The site on ABC-three component system middle component 2, from Eubacteriales, posed a problem of mixed chemistry. Its helices and loops carried aromatic and aliphatic side chains alongside polar and charged ones. A binder had to cover oily surface without stranding polar groups away from water. The designs here were minibinders of 63 residues. Every structure and binding outcome described was computed, and none was measured.

Target sequence: MTGLFNTTFELSLRAMLLLTVAERKDMTLDRIAAYDFIAIYGSYFGLTENNLHGENDYSFSEFASRRELLNEALKGLVLDGLVRATHRKAGFCYEITEDGRAFCNKQSTEYAKAYRTMVSRTNQKFGNNSEIDLLTIISKKAEEALRR

Starting binder: MIEEILKYAKLLLKNNTKEGLLPAEALLDFLYSFYKKAGAPDMEKIEKIYKEAKKIFKKVFKQ

Folding the sequences together gives this model.
């Protein structure tokens, strides 16, 4: 049963939705991972009252392990022609392709709508923050959760 | 994968819970869209499982 969630396939869906909403040239693996985390756990960042996956005391411990799964998901999306990777100074950056956008536009479930909304709010609030700033913000929230 | 989603839908209904309902339904539709685009060896089976899982998710949503 646990094999359904927290998989490369689940992260592939979210990565495509994320890249479709947050059209940026600086979407490295780490920025995507940070954006995904903030979107899922938006209540910790003042973006929503209720988190998309509910409350999860282990949310911050999952952040690091999800990075590797996300890396695998992005590689698969590139191979499928749904995402493209560009090598820039900061490393590989990812963008949705025309095919990927068309595929994503068909994803209209309540979850997809809610996730898009959370990504939009994340980009609005944190779009001027560097990747390092985002990781620092997440780390500070993790420390606060452990103290409680 | 689609069979695991159907099993999860049945588990939610049996246990009278909505935990994970929204992401599971999203994964079902995402996977189904992928099968429709890329094709599957037994598309008739995929269609049958998809329809059954969607029906069960609707019941779970209403409980």
């Amino acid at each position: 049963m646990t094999g359904l969630f927290n998989t490369t396939f689940e992260l592939s869906l979210r990565a495509m939705l994320l890249l479709t909403v947050a059209e940026r040239k600086d979407m490295t693996l780490d920025r995507i991972a940070a954006y995904d985390f903030i979107a899922i756990y938006g209540s910790y960042f003042g973006l929503t009252e209720n988190n998309l996956h509910g409350e999860n005391d282990y949310s911050f411990s999952e952040f690091a392990s999800r990075r590797e799964l996300l890396n695998e998901a992005l590689k698969g999306l590139v191979l499928d022609g749904l995402v493209r990777a560009t090598h820039r100074k900061a490393g590989f950056c990812y963008e949705i392709t025309e095919d990927g956008r068309a595929f994503c536009n068909k994803q209209s479930t309540e979850y997809a709508k809610a996730y898009r909304t959370m990504v939009s709010r994340t980009n609005q609030k944190f779009g001027n923050n560097s990747e390092i700033d985002l990781l620092t913000i997440i780390s500070k929230k993790a420390e606060e959760a452990l103290r409680r | 994968m689609i069979e695991e989603i159907l099993k999860y839908a049945k588990l939610l209904l049996k246990n009278n819970t909505k935990e994970g309902l929204l992401p599971a339904e999203a994964l079902l539709d995402f996977l189904y869209s992928f099968y429709k685009k890329a094709g599957a060896p037994d598309m008739e089976k995929i269609e049958k499982i998809y329809k059954e899982a969607k029906k069960i998710f609707k019941k779970v949503f209403k409980q």

The binder's second helix made most of the initial contacts, helped by its N-terminus and first helix. Each design was built from, and compared with, the working design, meaning the best so far.

## Design 1: M1K/L31I

Binder residues M1, in the N-terminal loop, and L31, in helix 2, both lay against target F9. Changing them together was predicted to impair binding, and no reliable binding pose emerged. Either a charge beside the ring or isoleucine's branching near the backbone could have disturbed the packing.

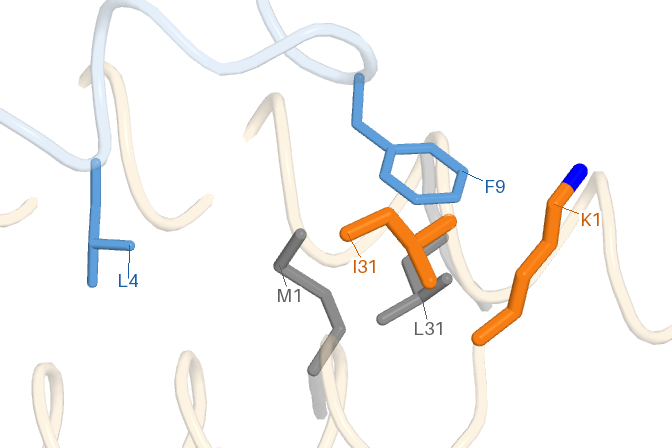
M1K and L31I near target L4 and F9, with old side chains gray, new ones orange and target residues blue. These views use one predicted model apiece and draw its polar contacts as dashes; some don't hold up in repeat predictions, and the text doesn't count them.

## Design 2: F34E

Binder F34, in helix 2, rested on target F103. Glutamate came out behind in the prediction and left the binder's placement uncertain. A carboxylate probably gained little from an aromatic neighbour in return for shedding water.

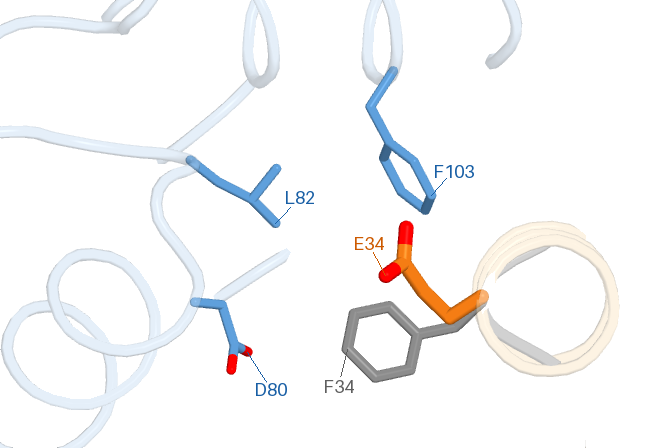
F34E, overlaid on the earlier pose, near target D80, L82 and F103.

## Design 3: A26L/L31V/F34Y

Along helix 2, A26 touched target T109 and Y111, L31 touched F9, and F34 touched F103. The prediction put this design behind, without a dependable pose. Crowding at 26, shorter reach at 31 and an added hydroxyl at 34 were all possible causes.

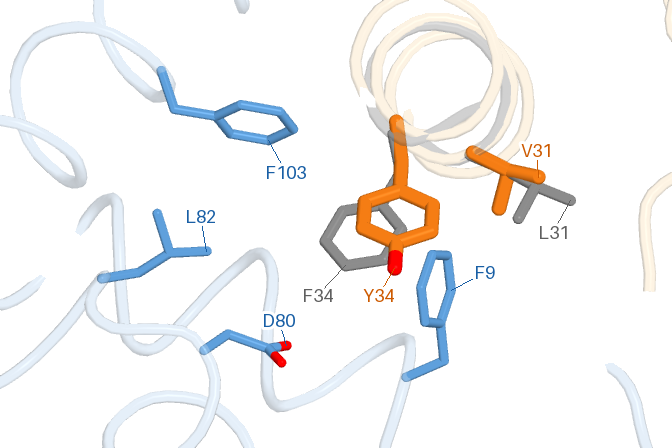
F34Y and L31V, overlaid on the earlier pose, near target F9, D80, L82 and F103.

## Design 4: P23L/L27Y/F30M

In helix 2, P23 met target F5 and Y111, while L27 met L4, F5 and E10. F30 sat among target F9, S12, L13, M16, F103 and Q107. These changes were predicted to impair binding, and the complex could not be modelled with confidence. Losing the central ring may have mattered, though no change was tested separately.

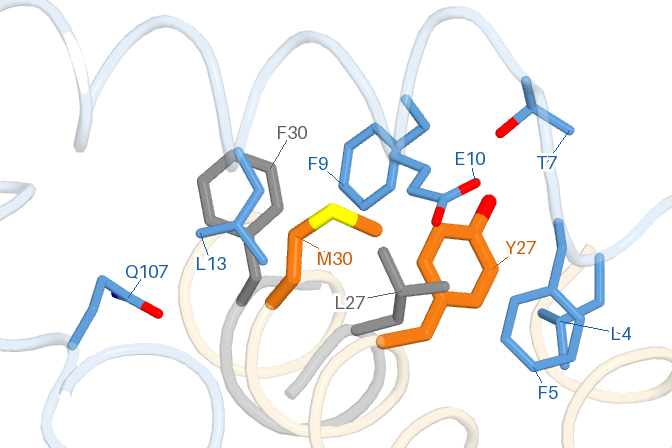
F30M and L27Y, overlaid on the earlier pose, near target L4, F5, F9, E10 and L13.

## Design 5: L11Q/P23R/F34M

L11, in helix 1, had no consistent target contact. P23 leaned on target F5 and Y111, and F34 on F103. The combination came out far ahead in the prediction and became the working design.

R23 formed a salt bridge with target E10 and lay against H53 and Y111, despite the like charge of nearby R14. M34 reached target L82 as well as F103, while Q11 stayed off the interface. Binder E19 gained target H53 and G54, L27 gained F9, and F30 lost Q107. The charge pair and methionine's flexible fit were plausible contributors, but their shares were unresolved.

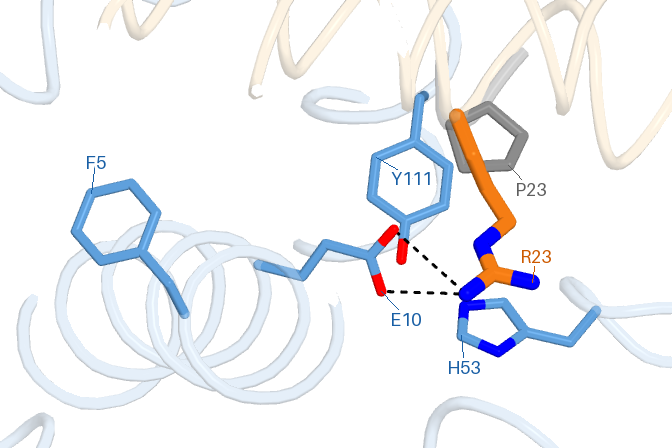
P23R near target F5, E10, H53 and Y111.

## Design 6: L27F/M34K

Binder L27 contacted target F9 and E10, and M34 covered L82 and F103. This pair was predicted to impair binding severely, and gave no trustworthy pose. Lysine's charge, like glutamate's earlier, may have been unwelcome on that oily patch, and a ring may have fitted poorly at 27.

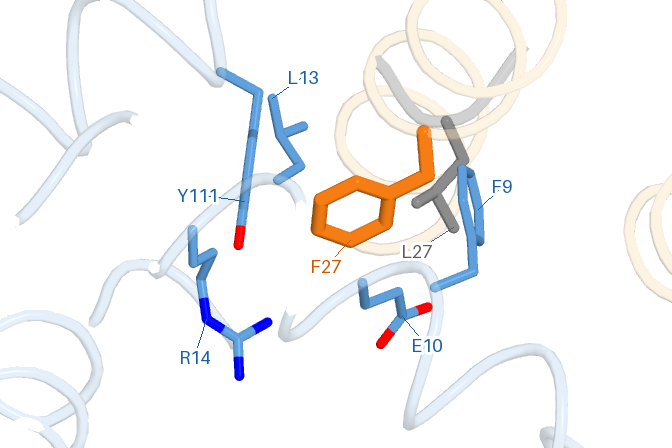
L27F near target F9, E10, L13, R14 and Y111.

## Design 7: E19D/E25R

Early in helix 2, E19 lay against target H53 and G54, while E25 only grazed T109. The design fell far behind in the prediction, its placement unsettled. Aspartate may have been too short to reach the target loop, or the charge reversal at 25 may have been costly.

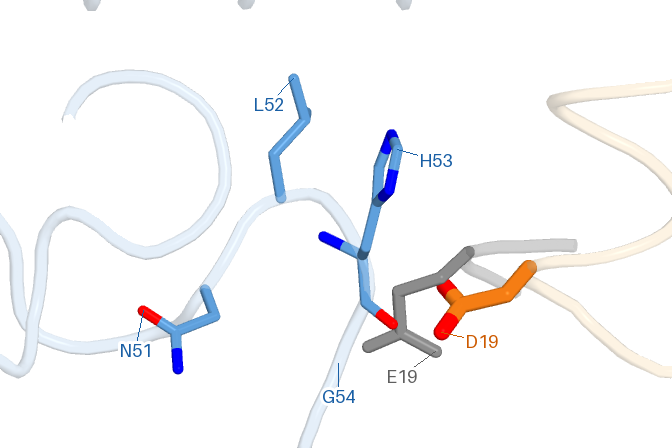
E19D, overlaid on the earlier pose, near target N51, L52, H53 and G54.

## Design 8: E19N/R23T

Binder E19 and R23 shared target H53, and R23 also held the bridge to E10. A large impairment of binding was predicted, with no credible pose. Both replacements were shorter and neutral, so they presumably gave up reach and charge together.

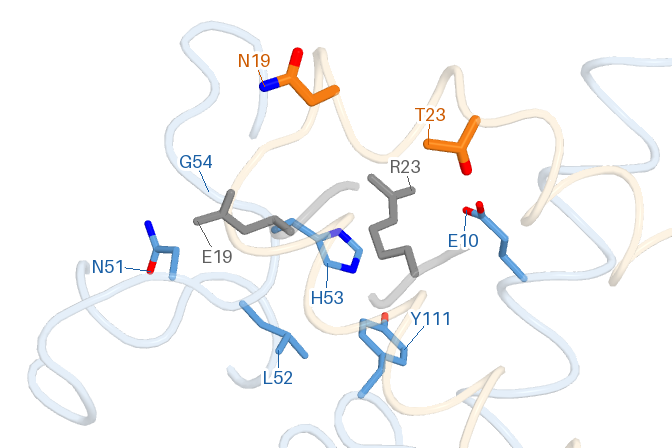
R23T and E19N, overlaid on the earlier pose, near target E10, H53, G54 and Y111.

## Design 9: L22F

L22, in helix 2, touched target E110. Phenylalanine came out about level in the prediction and was not kept. Its ring met target Y111 instead, apparently trading one contact for another of similar value.

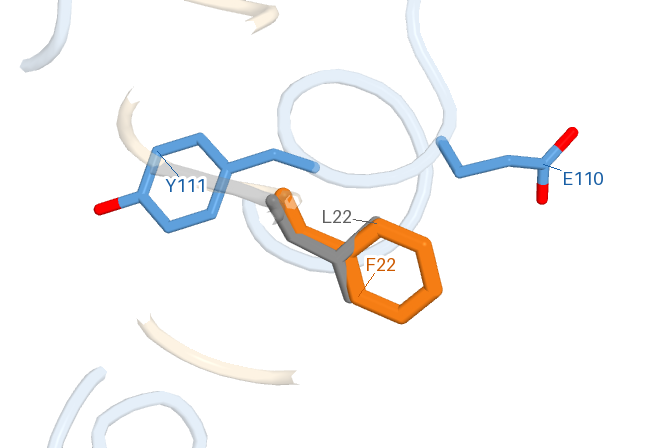
L22F near target E110 and Y111.

## Design 10: L27R/M34F

Binder L27 sat against target F9 and E10, and M34 against L82 and F103. The pair was predicted to impair binding. R27 touched E10 without forming a salt bridge and lost F9. F34 kept methionine's partners and added F9, while binder L31 gained target L4. An unpaired charge at 27 may have outweighed the extra packing, though that change was not isolated.

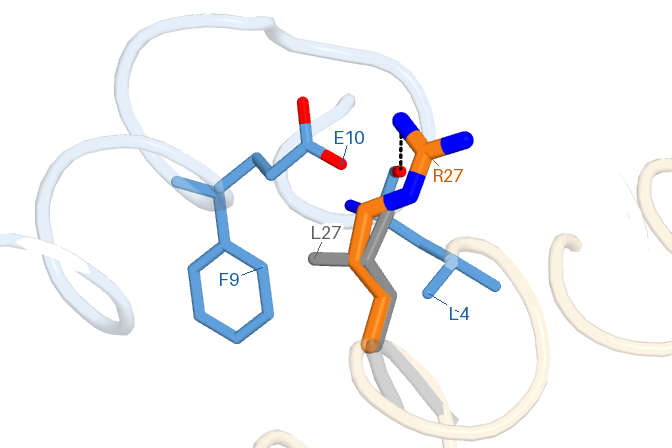
L27R near target L4, F9 and E10.

## Design 11: R23K

Binder R23 paired with target E10 and rested on H53 and Y111. Lysine left predicted binding essentially unchanged, so arginine stayed. K23 preserved the bridge and both aromatic contacts, suggesting that either long, positive side chain could serve.

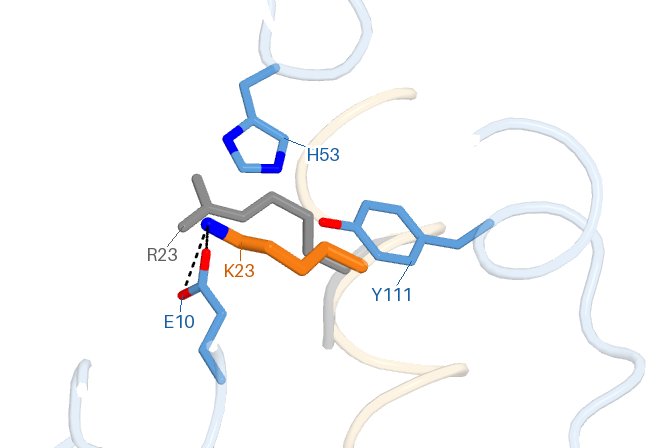
R23K near target E10, H53 and Y111.

## Design 12: G20L/A26D/S33D

In helix 2, G20 had no regular target partner and A26 touched target Y111. S33 touched target F103 and hydrogen-bonded to Q107. The design came out far behind in the prediction and lacked a reliable pose. Both aspartates put charge beside aromatic surface, a likely cost, although leucine could also have disturbed the binder's fold.

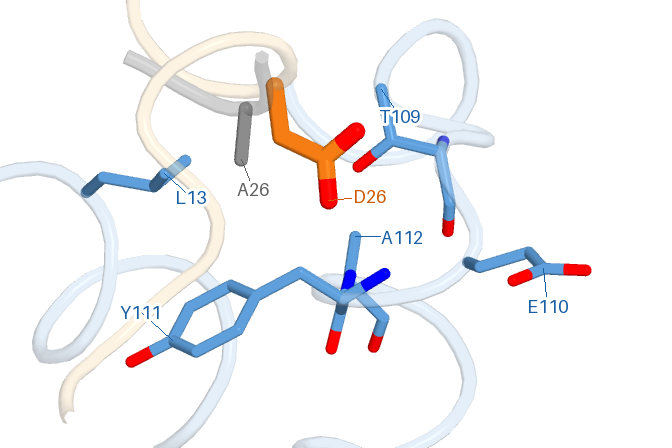
A26D, overlaid on the earlier pose, near target L13, T109, E110 and Y111.

## Design 13: R23T

This change alone replaced the binder arginine that engaged target E10, H53 and Y111. It was predicted to impair binding greatly, leaving the pose uncertain. Set beside the lysine result, this implied that length and positive charge mattered here. R23T was also enough to account for design 8, so the effect of E19N remained unknown.

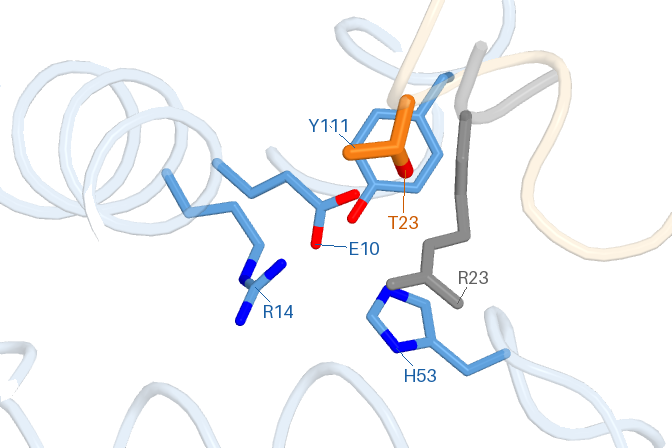
R23T, overlaid on the earlier pose, near target E10, R14, H53 and Y111.

## Design 14: D29E/F30L

In helix 2, D29 touched target T109, and F30 nestled among F9, S12, L13, M16 and F103. The prediction placed this design far behind, with no convincing pose. Leucine, like methionine before it, may have underfilled the ring's pocket, but the longer acid at 29 could have contributed.

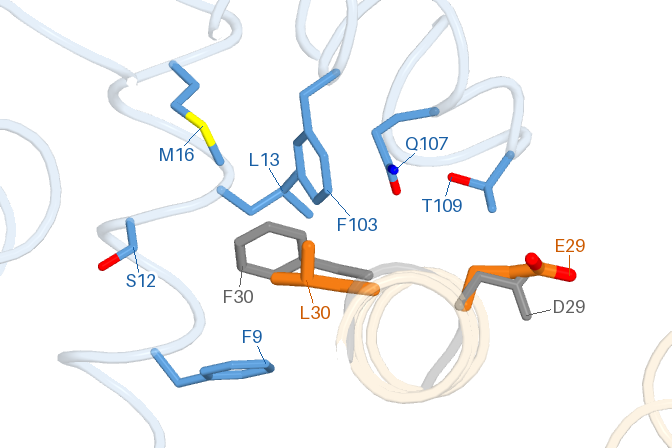
F30L and D29E near target F9, S12, L13, M16, F103 and T109.

## Design 15: F30Y/K37R

Binder F30 occupied that same pocket, and K37, farther along helix 2, touched target F103. Together the changes were predicted to improve binding, and both entered the working design.

Y30 retained the hydrophobic contacts and hydrogen-bonded to target S12. R37 added target L82 and a hydrogen bond to the backbone of D80. Each seemed to supply a well-placed polar group without sacrificing packing, though neither could be credited alone.

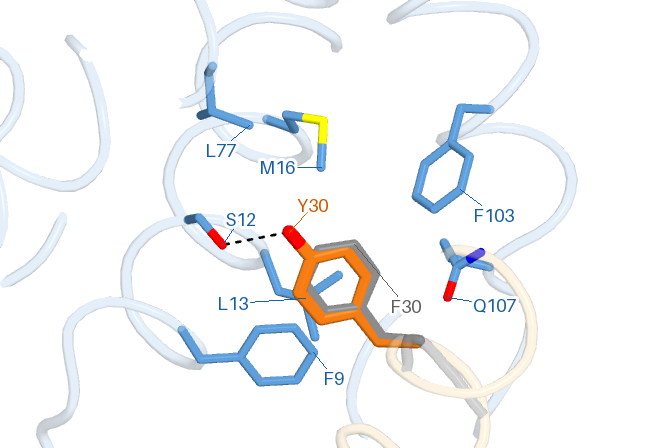
F30Y near target F9, S12, L13, M16 and F103.

## Design 16: F61K

F61, in helix 3, made no lasting contact with the target. Lysine came out ahead in the prediction and was carried forward. K61 merely brushed target E110, and binder L22 gained target Y111. These light contacts did not clearly explain the gain, although attraction to the glutamate may have helped.

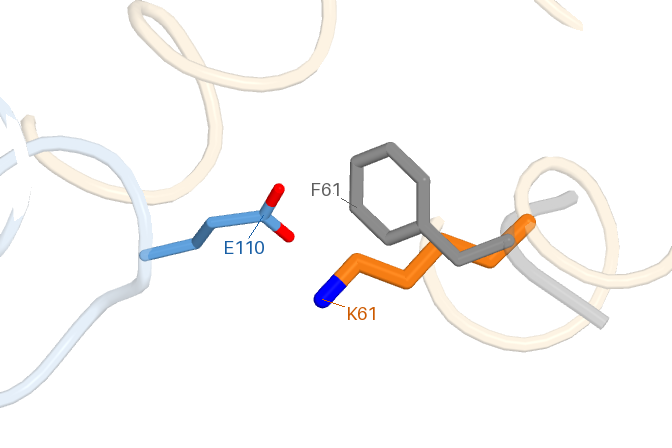
F61K near target E110.

## Design 17: A26D

Binder A26 sat against target Y111. Aspartate alone was predicted to impair binding sharply, and no dependable pose was found. A larger, charged group between the helix and the ring, near acidic target E110, probably fitted poorly. This change might also have explained design 12.

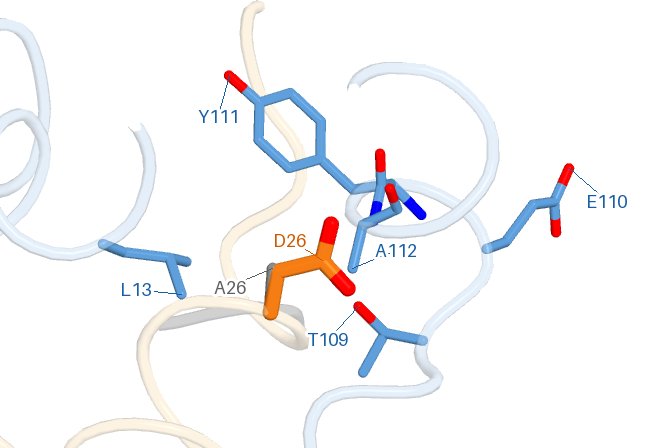
A26D, overlaid on the earlier pose, near target L13, T109, E110 and Y111.

## Design 18: A24M/R37K

A24, in helix 2, skimmed target F5. R37 bonded to the backbone of target D80 and lay on L82 and F103. The pair came out far behind in the prediction.

M24 reached target L4 and F5, but K37 kept only F103. Binder M1 gained target L4 as Y8 lost it, and M34 exchanged target L82 for F9. The lost hydrogen bond and shifted packing could both have contributed.

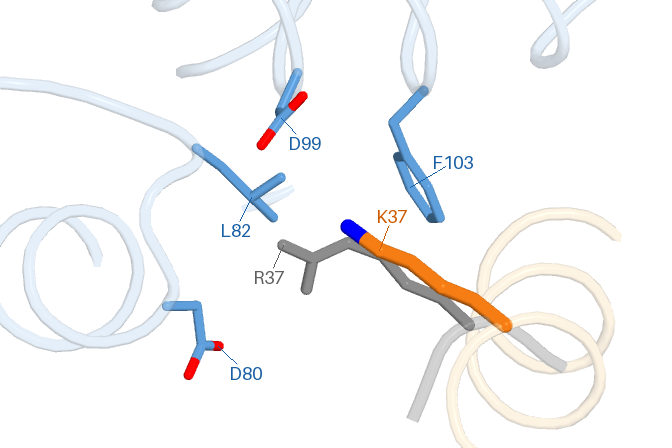
R37K near target D80, L82, D99 and F103.

## What the predictions favored

Design 16 was the best overall, carrying L11Q/P23R/F30Y/F34M/K37R/F61K. It came out far ahead of the start in the prediction, with a confidently modelled interface.

Final binder: MIEEILKYAKQLLKNNTKEGLLRAEALLDYLYSMYKRAGAPDMEKIEKIYKEAKKIFKKVKKQ

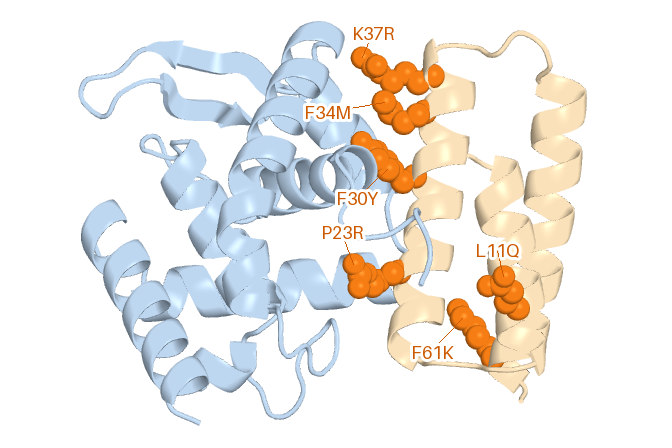
The final complex, with the target pale blue, the binder pale orange and side chains differing from the start as orange spheres.

The predictions favored an interface carried by helix 2, with an oily centre and polar anchors. Position 23 called for arginine or lysine to reach target E10. Position 30 suited an aromatic ring, with tyrosine able to bond to target S12. Alanine suited 26, leucine remained at 27 and 31 beside target F9, and methionine at 34 covered target L82 and F103. Arginine at 37 reached the backbone of target D80. Evidence for 27, 30, 31 and 37 came only from combined changes. At the edge, 22 accepted leucine or phenylalanine, and 61 favored lysine over phenylalanine.

The clearest things to avoid were a short, neutral threonine at 23 and acidic side chains at 26 or 34, against the target's aromatic rings.